The starting design is a 70-residue helical minibinder that rests its third helix against L-threonylcarbamoyladenylate synthase from a Deltaproteobacteria bacterium. All structures and outcomes here are computed predictions, untested by experiment.

Target sequence: MALKAEVLGVEEEHIWRAAQTIKRGGIVVYPTESFYGIGADATNEDAVKRVFKIKKRRENNPILLIIGKKDMLYPLVNNIPDNAQRLINRFWPGALTIIFNASKNILPILSGGTGKIGVRISGNAVARRLSELSGVPITGTSANISGRPPCRSADEVIGELKGIDMVLDAGILDAEMGTTVIDITERPPKVLRKGLIAERILMECIGEIDHA

Starting binder: LLEEVEEIVEEFMEEQGDNDPDLYEELLRIARRLFRRAKRKGESRERALYKIQFAFRLAHNRRRRRRRRR

Computed backbone of the complex, before any changes:
């Protein structure tokens, strides 16, 4: 019997079923405001390892996390500096990933050995609700084999990725860019990836920033 | 708040369908430690509860992982 992903819509009952799958260590593909993401329970090392395997991703490449509510950030990080608080207040929920110094509770495989973790409250309500109902941060890496373009539809995801348990199908996603990624552990803060939020807008919020 | 620790642990254990007494005792220790720490630091009850739930999941997943490795 072939192992095939279950494809659901994005109604509340579908998200609830996806959350139960996450809780059991399953892998769920879900929509975001940019690309489809591959979700696993960030506290479950075996599930996270499955994400690396499915994507053919090197383990030294960190994986970002999506959380459903701001209060879920506190166990992930040791400290939220004032500039990060301003970014959160202005841009979350939204397409900004912020890199923090990771707490000791973060699985090392997620940080790629760097001691840092990227986190976002997604602008997509399905992604937020999935994390809320799962009760954990979920992985937020794009649903594609590493190095290939992000998939824009559930059919592309299923055609490219093996080992997915479930897909929350929100139709075609047509974002041109991923999230903007800023590292607030640097002084000045450093933009690591250009994305949907322009650097000028970030500078208005927190002043001087640097580029990778 | 500390008196609610047993209820919080029992609810988590029921949700997971897990009745391992060693896990129960570990979760009690975790919750008591984190509530006391939160009280010393002046953290709100809500923030403490989110930290506790996260720690519960880490502990539970570690035990499930050890069982699979045998």
């Amino acid at each position: 019997m072939a192992l095939k992903a279950e494809v659901l819509g994005v109604e509340e009952e579908h998200i609830w079923r996806a959350a139960q799958t996450i809780k059991r260590g399953g892998i769920v593909v879900y929509p975001t405001e940019s690309f489809y993401g591959i979700g696993a329970d960030a506290t479950n090392e075996d599930a996270v390892k499955r994400v690396f395997k499915i994507k053919k991703r090197r383990e030294n490449n960190p994986i970002l996390l999506i959380i459903g509510k701001k209060d879920m950030l506190y166990p992930l990080v040791n400290n939220i500096p004032d500039n990060a608080q301003r970014l959160i207040n202005r841009f979350w929920p939204g397409a900004l990933t912020i890199i923090f110094n990771a707490s000791k509770n973060i699985l090392p495989i997620l940080s790629g050995g760097t001691g840092k973790i990227g986190v976002r409250i997604s602008g997509n309500a399905v992604a937020r609700r999935l994390s809320e109902l799962s009760g954990v941060p979920i992985t937020g890496t794009s649903a594609n084999i590493s190095g290939r373009p992000p998939c824009r539809s559930a059919d592309e995801v299923i055609g490219e990725l093996k080992g997915i348990d479930m897909v929350l199908d929100a139709g075609i996603l047509d974002a041109e860019m991923g999230t903007t990624v800023i590292d607030i552990t640097e002084r000045p803060p450093k933009v690591l990836r250009k994305g949907l939020i322009a650097e000028r807008i970030l500078m208005e919020c927190i002043g001087e920033i640097d580029h990778a | 708040l500390l008196e609610e620790v047993e209820e919080i642990v029992e609810e988590f254990m029921e949700e997971q369908g897990d009745n391992d007494p060693d896990l129960y005792e570990e979760l009690l220790r975790i919750a008591r430690r984190l509530f006391r720490r939160a009280k010393r630091k002046g953290e709100s009850r809500e923030r403490a509860l989110y930290k506790i739930q996260f720690a519960f999941r880490l502990a539970h997943n570690r035990r499930r992982r050890r069982r699979r490795r045998r």

At one end of helix 3, binder residues R47, Y50 and K51 meet the target's surface between K69 and P75. In the middle, the binder's F54, R57, L58 and N61 surround target T43. Farther along, binder R65 and R68 face an acidic patch, target E45 and D46. Every mutation is made in the binder, and each variant is compared with its parent, the best design so far.

## Variant 1

R57 lies against target T43 and V136, N61 hydrogen-bonds to target T43, and R65 forms salt bridges with target E45 and D46. What does R57F/N61P/R65A do?

Result: Predicted affinity falls sharply, and the parent stays. No reliable binding pose emerges. Proline probably distorts helix 3 while polar contacts are stripped away, but the three effects cannot be separated.

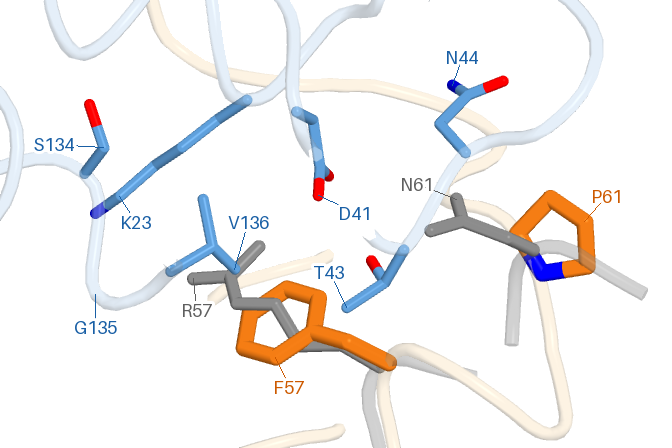
R57F/N61P overlaid on the parent's pose near target D41, T43, N44 and V136, with old side chains gray, new ones orange and target residues blue. In every panel, a dashed line is a polar contact in that particular model; some don't hold up in repeat predictions, and the text doesn't count them.

## Variant 2

R47 hydrogen-bonds to target Y74 and packs against it, while R65 and R68 pair with the acidic patch. How does R47W/R65H/R68Y fare?

Result: The modelled interaction gets much weaker, and the variant is dropped. Its placement is uncertain. Losing both arginines at the acidic patch is a plausible cause, though the bulky tryptophan may contribute.

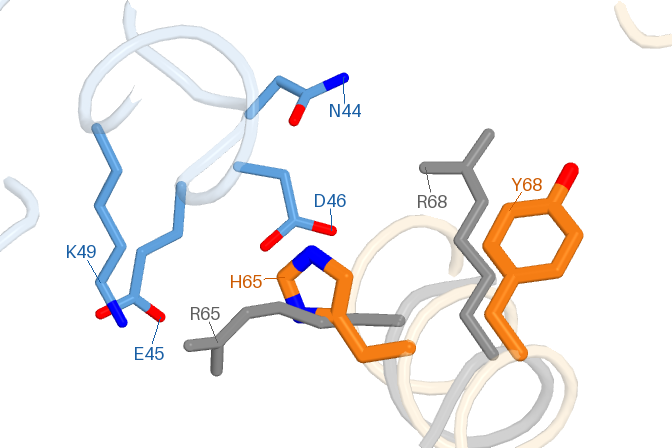
R65H/R68Y beside target E45, D46 and K49.

## Variant 3

L23, in helix 2, has no stable contact with the target, and R47 hydrogen-bonds to target Y74. What follows from L23F/R47I?

Result: Predicted affinity rises, and this becomes the parent. I47 packs against target Y74 without a hydrogen bond, and F23 stays out of the interface. A compact hydrophobic side chain may suit the tyrosine ring, or F23 may improve the binder's own packing.

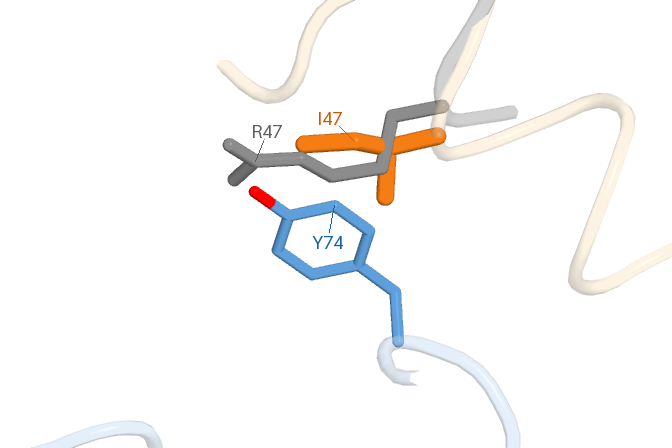
R47I next to target Y74.

## Variant 4

Y50 hydrogen-bonds to target K69 and rests on target D71 and M72. N61 bonds to both the side chain and backbone of target T43. What is the effect of Y50W/N61Q?

Result: The pair is predicted to be very harmful and is discarded. The binder no longer has a dependable pose. Both mutations look conservative, but losing a hydroxyl and moving an amide outward could each upset hydrogen bonds that need precise geometry.

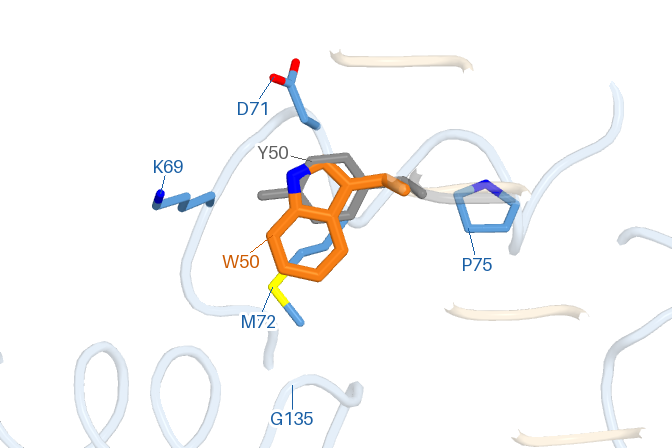
Y50W among target K69, D71 and M72.

## Variant 5

F54 nestles among target T43, P75, L76, N105 and P137, and in this parent R57 forms a salt bridge with target D41. What happens with F54I/R57T?

Result: The mutations are predicted to weaken binding, so the parent stands. I54 touches target V136 but loses target L76 and P137. T57 hydrogen-bonds to target T43, and the salt bridge is gone. The shorter side chains probably fill the central site less well.

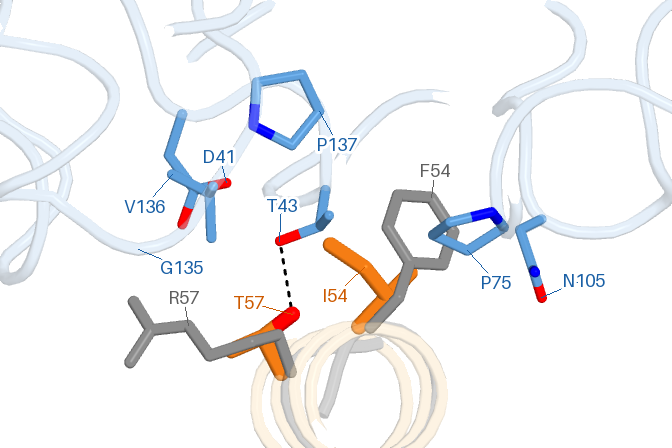
F54I/R57T facing target D41, T43, P75 and V136.

## Variant 6

F54 occupies that same central pocket, while R70, at the binder's tip, has no lasting target contact. How does F54Y/R70Q compare?

Result: The modelled interaction gets stronger, and both mutations are carried forward. Y54 keeps the same neighbors, so the contacts offer no clear explanation. Its hydroxyl may suit the pocket's polar edge near target N105, but a contribution from Q70 cannot be excluded.

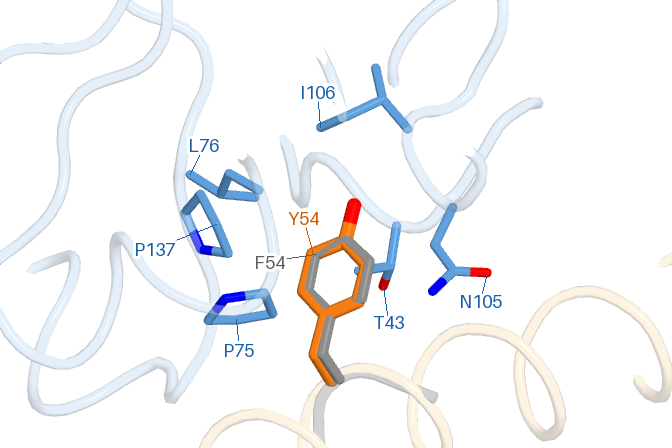
F54Y surrounded by target T43, P75, L76, N105 and P137.

## Variant 7

R68, late in helix 3, makes a salt bridge with target D46. What does R68I change?

Result: Predicted affinity holds about level, and the parent is retained. I68 makes no regular contact with the target. This outer salt bridge appears dispensable, perhaps because it is exposed to water and binder R65 already pairs with the same aspartate.

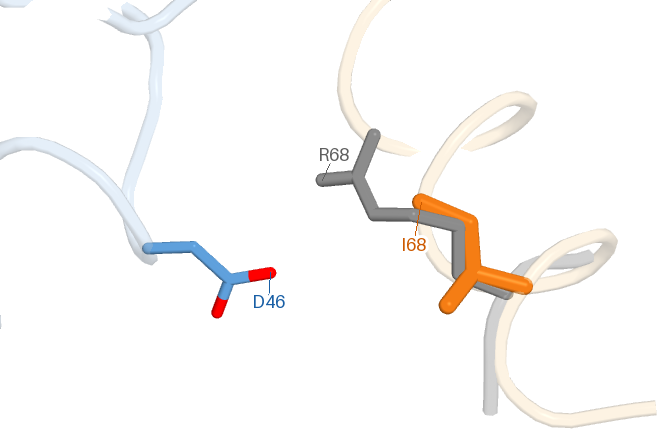
R68I near target D46.

## Variant 8

I47 leans on target Y74. What comes of I47M?

Result: The mutation is predicted to be harmless but brings no gain, so I47 stays. M47 packs against the same ring, suggesting that either a branched or a flexible hydrophobic side chain serves here.

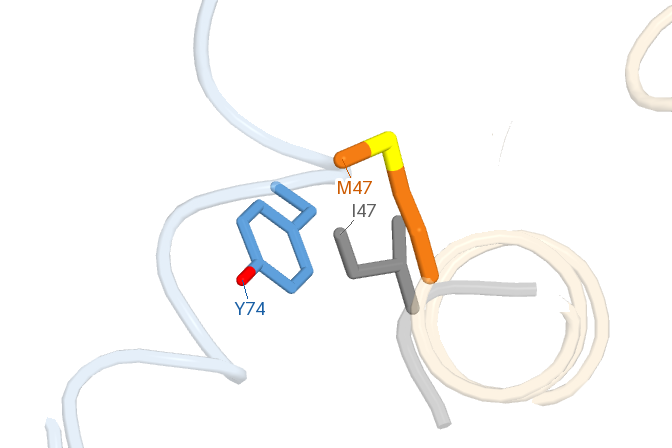
I47M alongside target Y74.

## Variant 9

L58 sits against target T43, N105 and L107. How does the design respond to L58Y?

Result: Predicted affinity falls, and leucine is kept. Y58 still touches target T43 and L107 but loses target N105. Elsewhere, binder Q53 gains a hydrogen bond to the backbone of target G135, and binder R57 reaches target K23. The larger ring may fit poorly enough to nudge the helix.

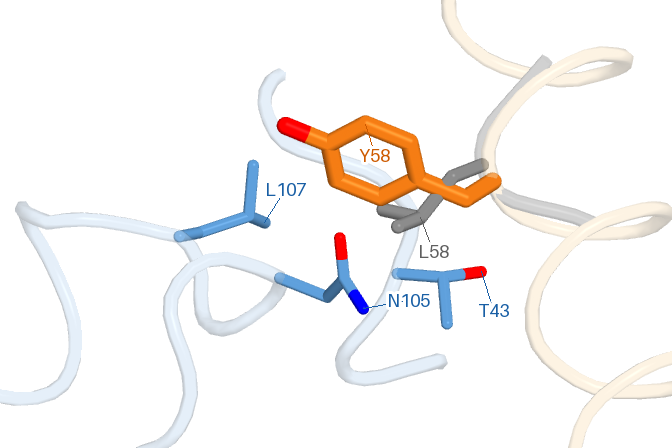
L58Y with target T43, N105 and L107.

## Variant 10

F35 belongs to helix 2 and makes no consistent target contact. Does F35V matter?

Result: The modelled interaction is essentially unchanged, and the mutation is not adopted. V35 is also outside the interface. A salt bridge appears between binder E46 and target K69, a reminder that an extra contact need not improve a design.

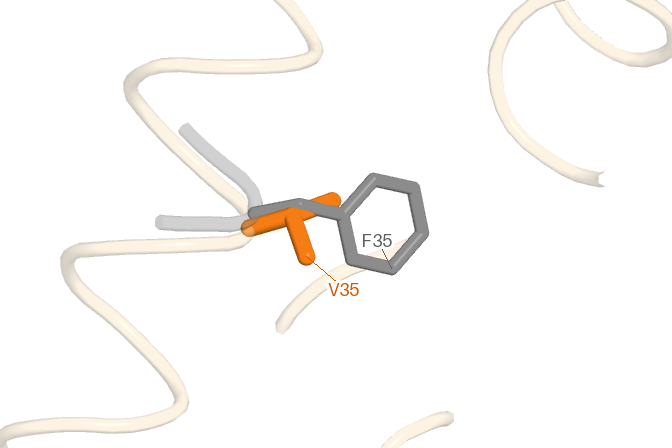
F35V, with no target residue near enough to show.

## Variant 11

Y54 fills the central pocket, and N61 now hydrogen-bonds to target D41 as well as T43. What does Y54Q/N61S bring?

Result: It is predicted to weaken binding greatly, leaving the parent in place. No trustworthy pose is found. Glutamine lacks the ring's broad packing surface, and serine may be too short to reproduce the asparagine's bonds. Either loss could be responsible.

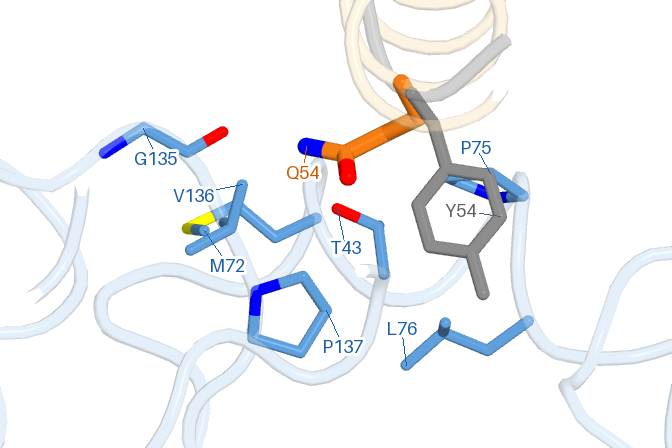
Y54Q overlaid on the parent's pose, near target T43, P75, L76 and P137.

## Variant 12

K51 lies across target Y74 and P75, one helical turn from binder Y54 in its pocket. What is the outcome of K51P/Y54W?

Result: Predicted affinity drops steeply, and neither mutation is kept. The binder cannot be placed with confidence. Proline lacks the backbone NH that a helix uses for hydrogen bonding, and tryptophan may overfill the pocket, but neither is tested alone.

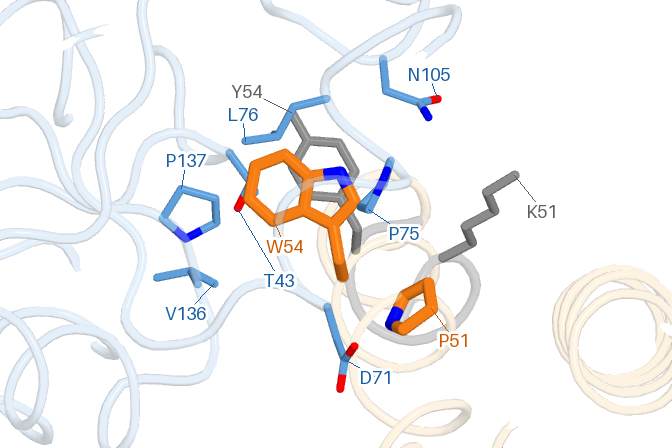
K51P/Y54W near target T43, P75, L76 and N105.

## Variant 13

R65 bridges to target E45 and D46, close to the like charge of target K49. How does R65K perform?

Result: There is little change in predicted affinity, and the parent keeps R65. K65 holds the salt bridge to target D46 but not the one to target E45. A positive charge at the patch may be enough, whichever side chain supplies it.

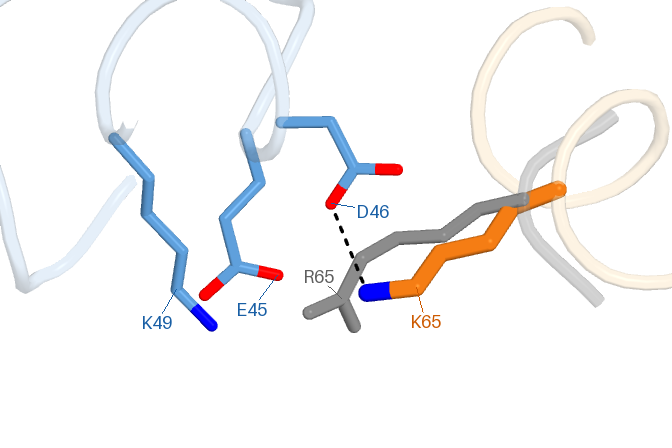
R65K opposite target E45, D46 and K49.

## Variant 14

R37 in helix 2 and S44 in the following loop have no persistent target contacts, whereas K51 touches target Y74 and P75. What does R37E/S44T/K51H do?

Result: Together the mutations are predicted to be helpful, giving a new parent. H51 keeps both packing partners. Binder Q53 now touches target G135 and hydrogen-bonds to its backbone, while binder Y50 stops packing against target K69. Histidine's flat ring may suit the tyrosine and proline surface, although the other two mutations could act through the binder's fold.

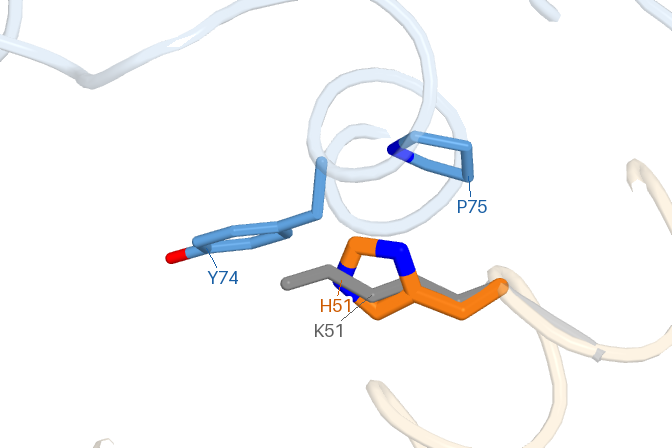
K51H against target Y74 and P75.

## Variant 15

Q16, in helix 1, has no sustained contact with the target. What happens with Q16F?

Result: This single mutation is predicted to strengthen binding and joins the parent. F16 packs against target K23, probably using the hydrocarbon part of the lysine to widen the interface. Binder R57 shifts a hydrogen bond from the backbone of target K23 to that of target S134, and binder R65 adds packing against target E45.

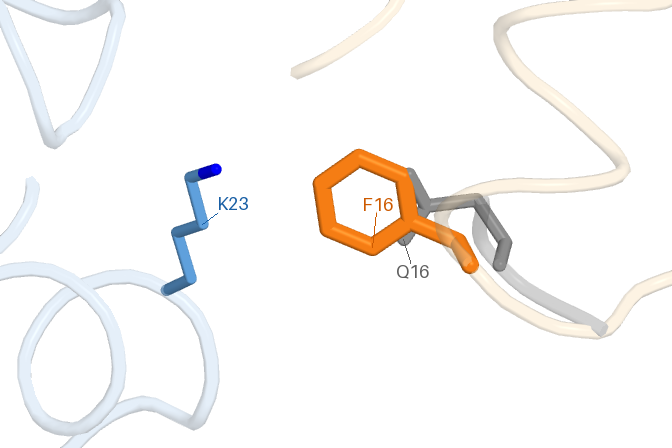
Q16F beside target K23.

## Variant 16

H51 covers target Y74 and P75. R57 pairs with target D41, bonds to the backbone of target S134 and touches target T43 and V136. How does H51Q/R57L fare?

Result: The modelled interaction gets far weaker, and the variant is set aside. Q51 retains only target P75, and L57 only target T43. Binder F16 also leaves target K23, while binder Y54 and N61 lose hydrogen bonds to the target's N105 backbone and D41, respectively. These wider losses suggest that one or both replaced residues help seat the whole binder.

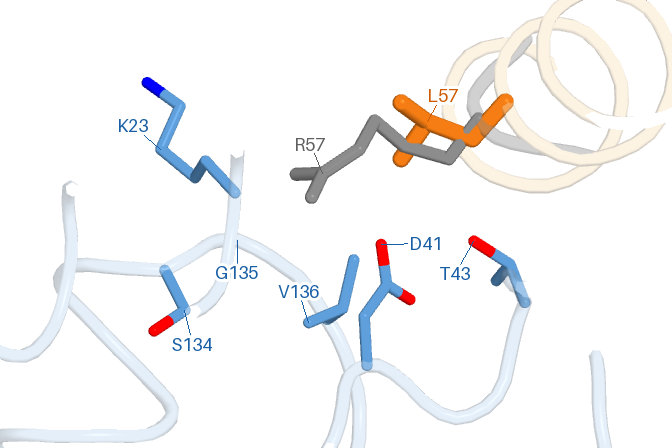
R57L near target D41, T43, S134 and V136.

## Variant 17

E15, in helix 1, forms a salt bridge with target K23, as R68 does with target D46. What follows from E15F/R68Y?

Result: Predicted affinity falls, so the parent remains. F15 rests on target Q20, K23 and R24, Y68 finds no stable partner, and binder R65 loses its packing against target E45. Since R68I is tolerated, removing the negative charge beside the target's basic residues is the likelier cause, though tyrosine at position 68 may have its own cost.

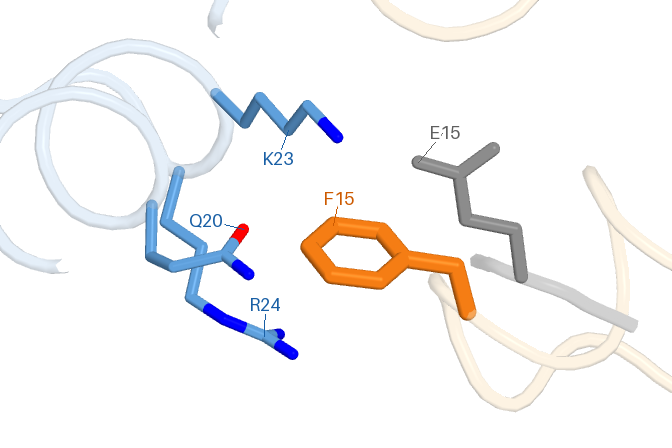
E15F facing target Q20, K23 and R24.

## Variant 18

L1 begins the binder chain and has no settled target contact. What is the effect of L1M?

Result: Predicted affinity stays about the same, and the parent is unchanged. M1 likewise makes no lasting contact, as might be expected for a mild substitution at a chain end.

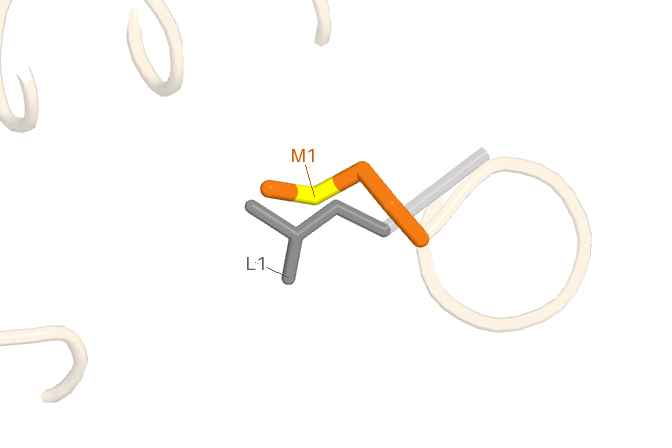
L1M, with no target residue close enough to appear.

## The final design

The best design is variant 15, which carries Q16F/L23F/R37E/S44T/R47I/K51H/F54Y/R70Q. Its predicted binding is much stronger than that of the starting design, and its interface is modelled with confidence.

Final binder: LLEEVEEIVEEFMEEFGDNDPDFYEELLRIARRLFREAKRKGETREIALYHIQYAFRLAHNRRRRRRRRQ

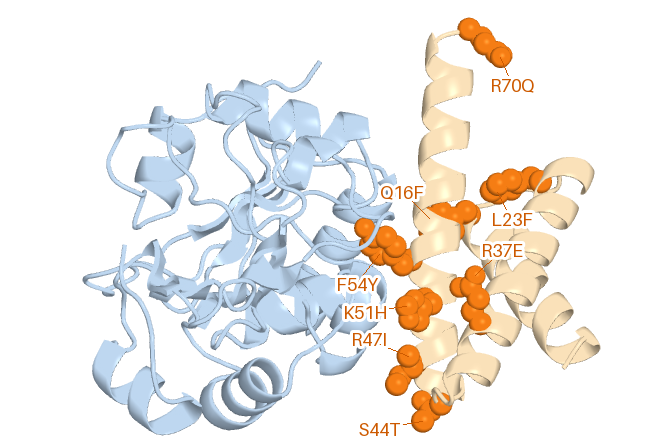
The final complex, with the target pale blue, the binder pale orange and side chains that differ from the start as orange spheres.

## What this target wants

The predictions favor an unbroken helix 3 centered on target T43. Its core is an aromatic ring at binder position 54, tyrosine in the best design, with arginine at 57 reaching target D41, leucine at 58, and asparagine at 61 for short-range hydrogen bonds. Apart from position 58, these preferences are inferred from combined mutations.

Around that core, the favored binder has isoleucine or methionine at 47 and histidine at 51 against target Y74, and tyrosine at 50 over target D71 and M72. Arginine or lysine at 65 complements the acidic patch, whereas the salt bridge from position 68 seems optional. On helix 1, phenylalanine at 16 and glutamate at 15 engage target K23 through packing and charge.

The predictions argue against proline in helix 3, tyrosine at 58, shrinking the central side chains, and exchanging several charged or hydrogen-bonding residues for hydrophobic bulk at once.